User: The target is a phosphoesterase from Thomasclavelia spiroformis, possibly just one domain of it, and the binder is an 84-residue minibinder.

Target: MKVMILSDSHHISKTDLLTLLKNNHVDYYIHCGDIYKSFDKITLPNFYLVKGNNDYNTKIPDELLISIDNQLFFVTHGHRYTFNQLITIAKQKKANAVCFGHSHQPLSLVIDDMIVINPGSICLPRGHYHFPTYCIYDTKTKKVTFYNIKTHQPCNPFNK

Starting binder: MSSSAFYMHLDVVRGYPREVRRSMRAAAEALLADPERLDPDNPEKNTLRLSNGRTIRLAQSTPEEMVAQLEVILEALRAVEAED

What is the site like?

Model: It combines a hydrophobic patch, formed by target F83, F100, L107 and L109, with exposed strand backbone around V110 and V144. Target loops carrying Q105, H128 and F158 lie alongside. The binder's first helix lies on the patch, its second strand pairs with the target's backbone, and its third helix meets F158. All structures and outcomes here are computed, and none has been confirmed by experiment.

User: The first step combines F6L, H9F and I56L in the binder. What happens?

Model: Together they are predicted to impair binding. Binder F6 lies against target G127 and H128, with a backbone hydrogen bond to Q105, whereas leucine finds no stable partner. F9 keeps the histidine's contacts with target L107 and F158, and L56 adds target I111 to L109. No single substitution can be blamed, and the start remains the running best.

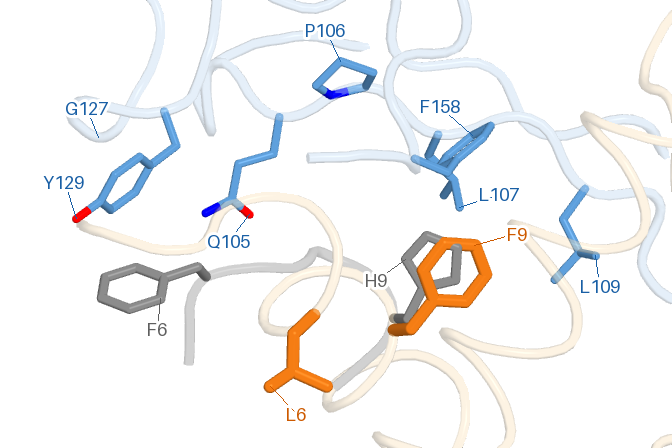
Binder H9F and F6L near target Q105, L107 and F158, with old side chains gray, new ones orange and target residues blue. Here and below, any dashes link polar atoms that lie close in one sampled model; some don't hold up in repeat predictions, and the text doesn't count them.

User: What about A68E, in the third helix?

Model: It is predicted to impair binding severely. The alanine rests on target F158, while glutamate instead hydrogen-bonds to N156 and touches N159. Binder A59 also loses its backbone bond to target V144, and Q60 a bond to S108. A small nonpolar side chain probably suits the aromatic ring better than a long charged one.

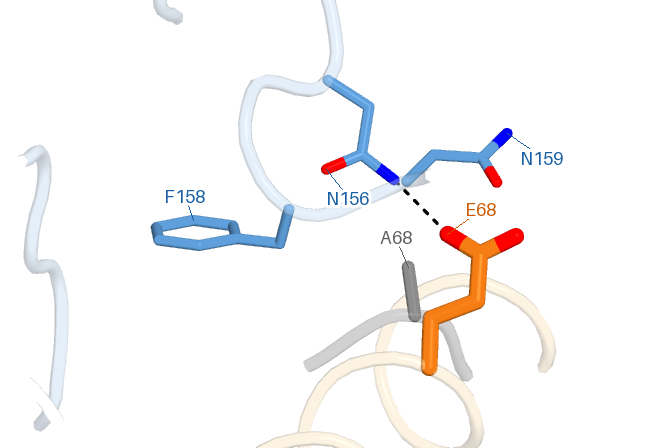
A68E with target N156, F158 and N159.

User: And R57F, on the second strand?

Model: The prediction is much weaker binding. Both residues pair with the backbone of target V110 and pack against it, so local contacts don't explain the drop. Farther away, binder F6 loses target Q105 and H128, and D11 loses F83.

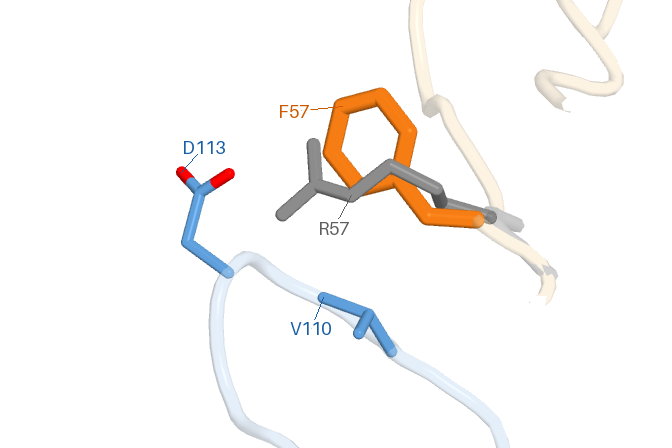
R57F with target V110 and D113.

User: How does R57I compare with the running best?

Model: Predicted binding is about unchanged. Isoleucine keeps the same contacts with target V110, although binder T55 loses its hydrogen bonds to D112. Arginine's charge therefore seems dispensable. Branched isoleucine favors strands and may fit where a broad ring does not. R57 stays.

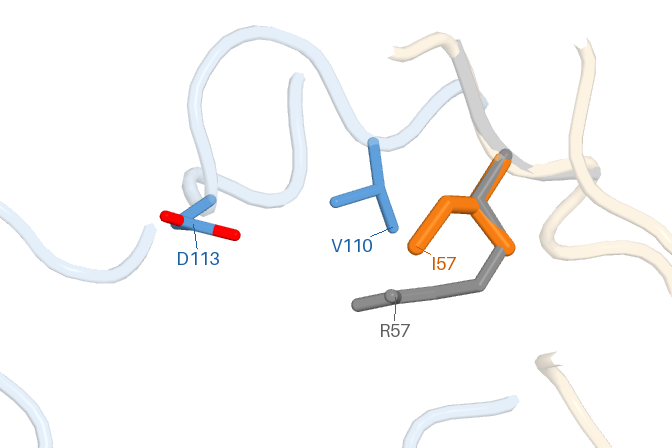
R57I with target V110 and D113.

User: What do M8F, P40N and E64S do together?

Model: They are predicted to impair binding sharply. Binder M8, in the first helix, nestles among target F83, F100, S103, Q105 and L107, but phenylalanine retains only F83 and L107. Loop residue N40 gains packing against target K143, and position 64 still just grazes N156. A rigid ring may be unable to follow methionine into the pocket, though this step doesn't isolate that.

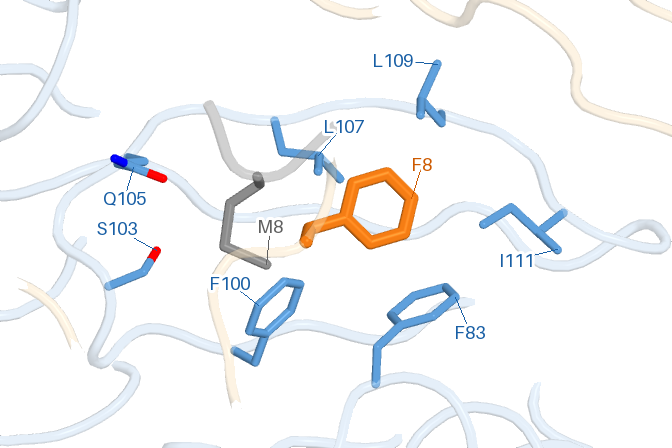
M8F with target F83, F100, S103, Q105 and L107.

User: Suppose the step is Y7F, V12I and S61D.

Model: Predicted binding falls steeply, and the binder shifts on the target. F7 gives up the tyrosine's contacts with target H128 and Y129, and I12 keeps F83 and L107 but loses L109. In the loop after the second strand, D61 preserves the hydrogen bond to target T145 and adds contact with K143. The cause could lie with any of them.

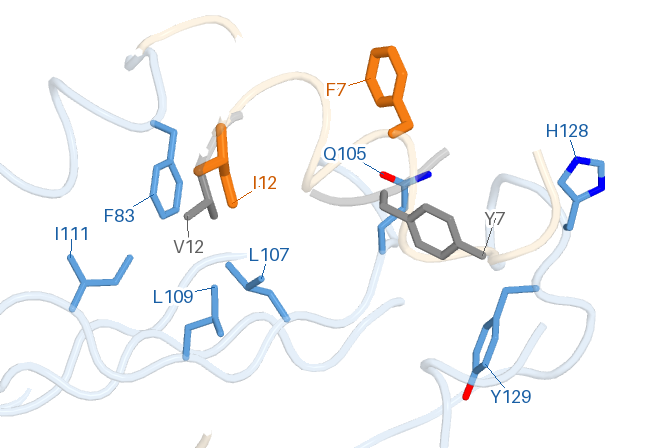
V12I and Y7F with target F83, L107, L109, H128 and Y129.

User: What does F6R do alone?

Model: It leaves predicted binding essentially level. Arginine loses target Q105 and G127, but still lies against H128 and forms a backbone hydrogen bond with it. Its long stem may stand in for the ring, so this position need not be aromatic. The running best keeps F6.

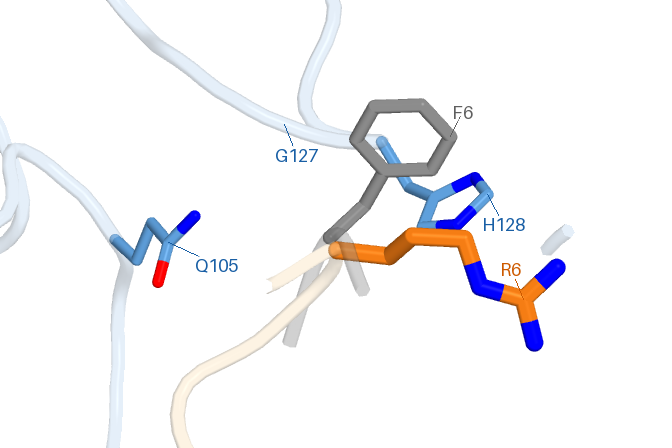
F6R with target Q105, G127 and H128.

User: And Y7W next door?

Model: Little change in binding is predicted. Tryptophan leaves target H128 and Y129 and only brushes Q105. Meanwhile binder S3 and S4 hydrogen-bond to the backbone of target F158 and P157. The tyrosine's packing appears replaceable, but the substitution is not kept.

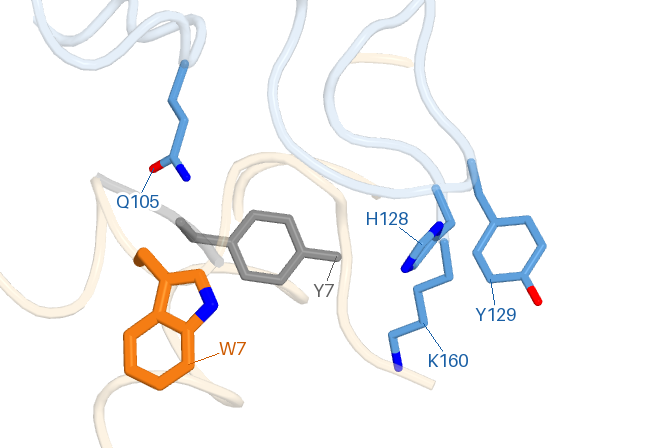
Y7W with target Q105, H128 and Y129.

User: What comes of M8W?

Model: This one is predicted to impair binding heavily. Tryptophan abandons target F83, F100, S103 and L107, contacting Q105, P106 and F158 instead. Binder D11 also comes off F83. The pocket seems to suit a slender, flexible, nonpolar chain, and the double ring is probably too large to enter.

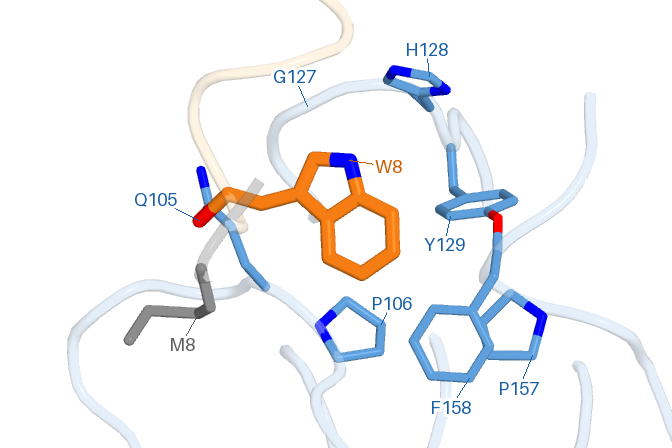
M8W with target Q105, P106 and F158.

User: How do F6P, M8F and D41L fare?

Model: Binding is predicted to suffer badly, with the binder settling in a different position. P6 merely skims target Q105, F8 holds only L107, and L41 cannot make the salt bridge that joins loop residue D41 to target K143. Proline can also distort a helix. The result agrees with rings fitting poorly at position 8, but the other substitutions may contribute.

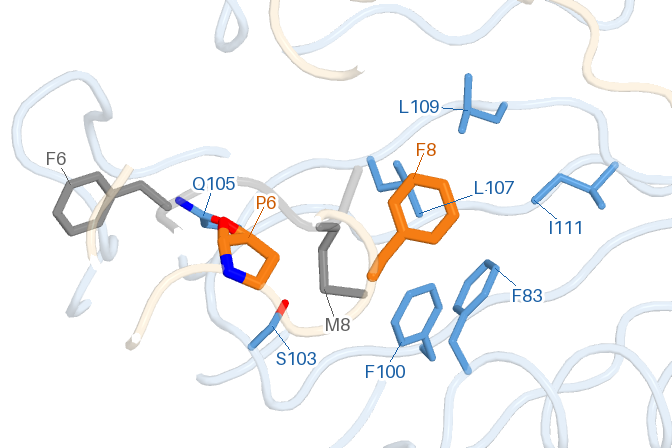
M8F and F6P with target F83, F100, Q105 and L107.

User: What about F6Y, H9A and V72A?

Model: The set is predicted to impair binding greatly. The binder moves, and none of the new residues holds a lasting contact. Binder H9 had packed against target L107 and F158, and V72 in the third helix had lightly touched F158. Trimming both plausibly leaves that surface poorly covered, although F6Y's share is unknown.

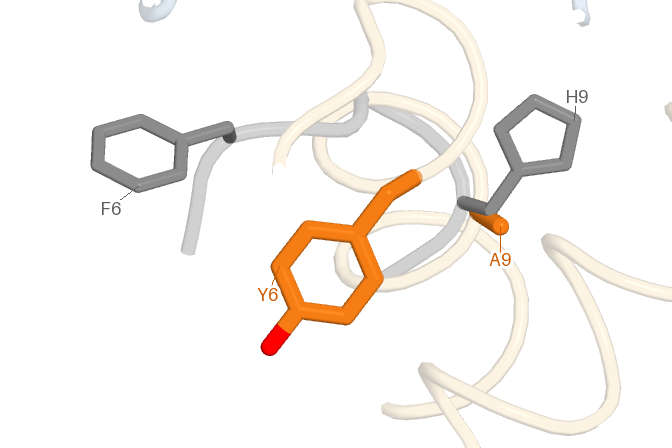
F6Y and H9A, with the old binder laid onto the new pose and no target residue close enough to be drawn.

User: The next step is A59V, in the loop after the second strand.

Model: It is predicted to improve binding. Alanine offers just a backbone hydrogen bond to target V144. Valine keeps it and also packs against S108, I115 and V144, so its extra methyl groups probably fill a mostly nonpolar hollow. Elsewhere, binder S3 and S4 gain hydrogen bonds to the target backbone, while F6 loses Q105 and H128. A59V is carried forward in the new running best.

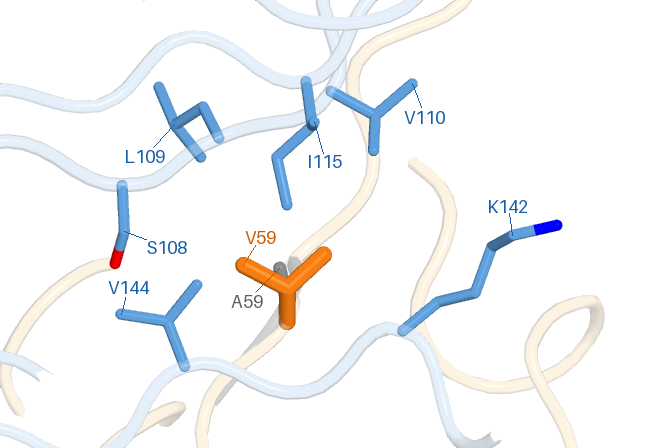
A59V with target S108, I115 and V144.

User: On that design, what does M1Q do?

Model: The prediction is weaker binding. Both residues at the binder's tip only graze target H128, with glutamine also brushing K160. Binder Y7 loses a backbone bond to target Q105 and Q60 comes off F158, but the faint contacts at position 1 offer no clear explanation.

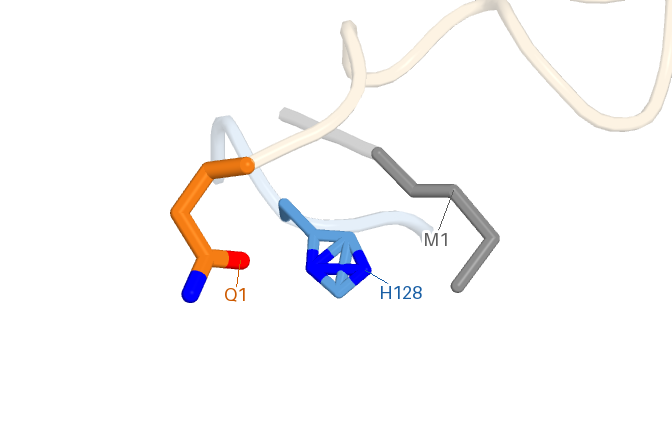
M1Q with target H128.

User: And M8E?

Model: Glutamate is predicted to impair binding. It still reaches target F100 and L107, keeps the backbone bond to Q105 and hydrogen-bonds to S103, but loses F83. Its shape resembles methionine's, yet placing a charge among hydrophobic residues likely costs more than the new bond repays. M8 stays.

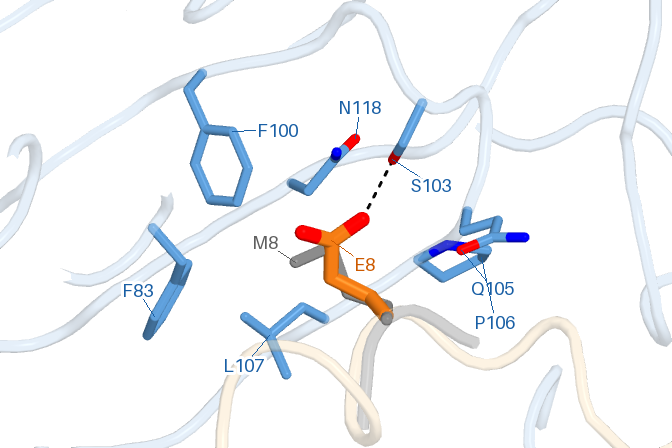
M8E with target F83, F100, S103 and L107.

User: What happens with Y7G?

Model: Predicted binding holds roughly steady. In the running best, Y7 meets target Q105 through a backbone hydrogen bond, and glycine retains only a light touch there. As with tryptophan, the result suggests that this side chain contributes little. The substitution is not adopted at this step.

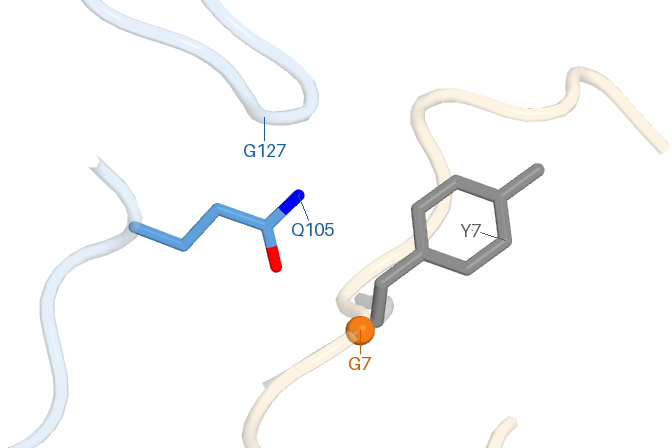
Y7G with target Q105 and G127.

User: How about I56V, on the second strand?

Model: It makes no appreciable difference to predicted binding. Valine packs against target L109 as isoleucine does. Both are branched, hydrophobic and comfortable in strands, so the extra carbon seems unnecessary. I56 remains.

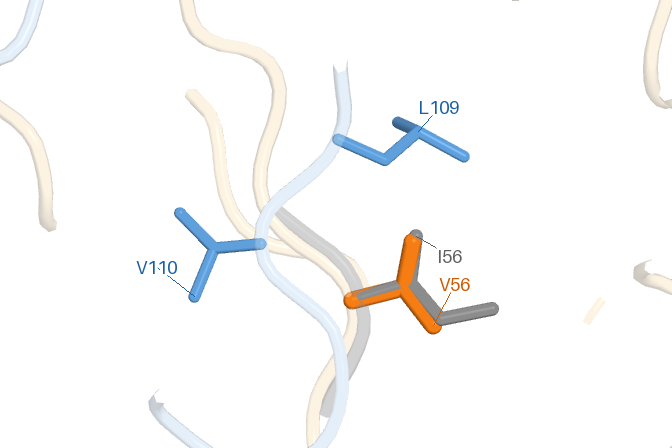
I56V with target L109 and V110.

User: And E64R, in the third helix?

Model: Binding is predicted to stay much the same. Either side chain only skirts target N156, which probably explains why reversing the charge matters so little. The running best is unchanged.

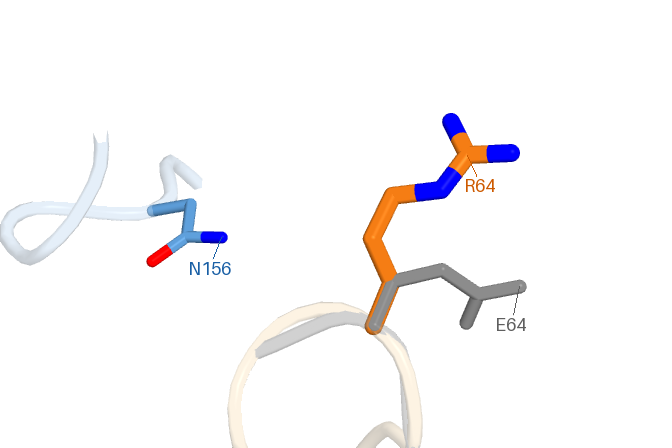
E64R with target N156.

User: What do S4P, Y7G and D11A do together?

Model: The combination is predicted to improve binding, and all three are kept. Binder S4 had hydrogen-bonded to target H128 and P157 and packed against H130, whereas proline sits lightly near Q105, P106, R126, Y129, P157 and N159. G7 keeps the backbone bond to Q105, A11 rests on F83 as aspartate did, and binder M8 regains target S103. Proline may steady the start of the helix, and alanine removes a charge beside an aromatic ring. Y7G alone was neutral, but the gain cannot be assigned to any one substitution.

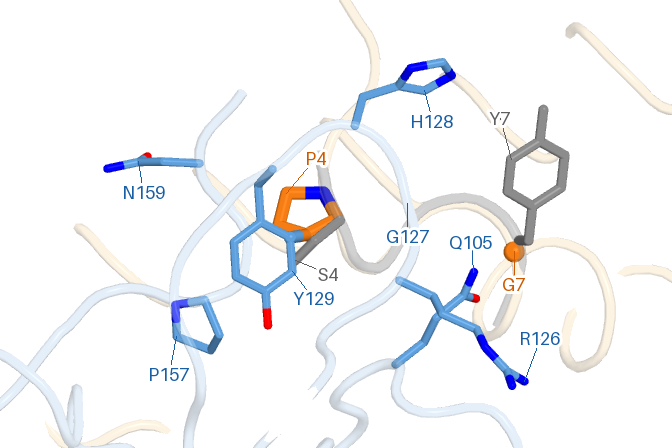
S4P and Y7G with target Q105, R126, H128, Y129 and P157.

User: Which design is best overall?

Model: The one carrying S4P, Y7G, D11A and A59V. It is predicted to bind far better than the start, and its interface is modelled with confidence.

Final binder: MSSPAFGMHLAVVRGYPREVRRSMRAAAEALLADPERLDPDNPEKNTLRLSNGRTIRLVQSTPEEMVAQLEVILEALRAVEAED

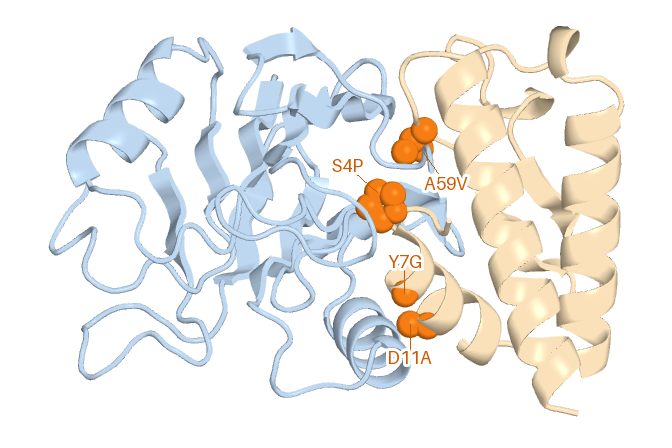
The whole final complex, with the target pale blue, the binder pale orange and side chains that differ from the start as orange spheres.

User: So what does this target want from a binder?

Model: The predictions favor nonpolar cover for its hydrophobic patch, next to backbone pairing along its strands. Binder position 8 does best with slender, uncharged methionine among target F83, F100 and L107. The best design surrounds it with H9, A11 and V12, although those were never varied singly.

Binder T55, R57 and V59 pair with the backbone of target D112, V110 and V144. Valine is favored over alanine at 59, where it reaches target I115. Position 56 accepts isoleucine or valine against L109, and 57 accepts arginine or isoleucine. Small, nonpolar A68 suits target F158. Salt bridges from binder D41 to target K143 and from R54 to D112 persist, but their individual value is untested.

The predictions argue against bulky rings or glutamate at 8, phenylalanine at 57, glutamate at 68 and, for unclear reasons, glutamine at 1. Positions 6, 7 and 64 tolerate the single substitutions tried and appear to offer the most freedom.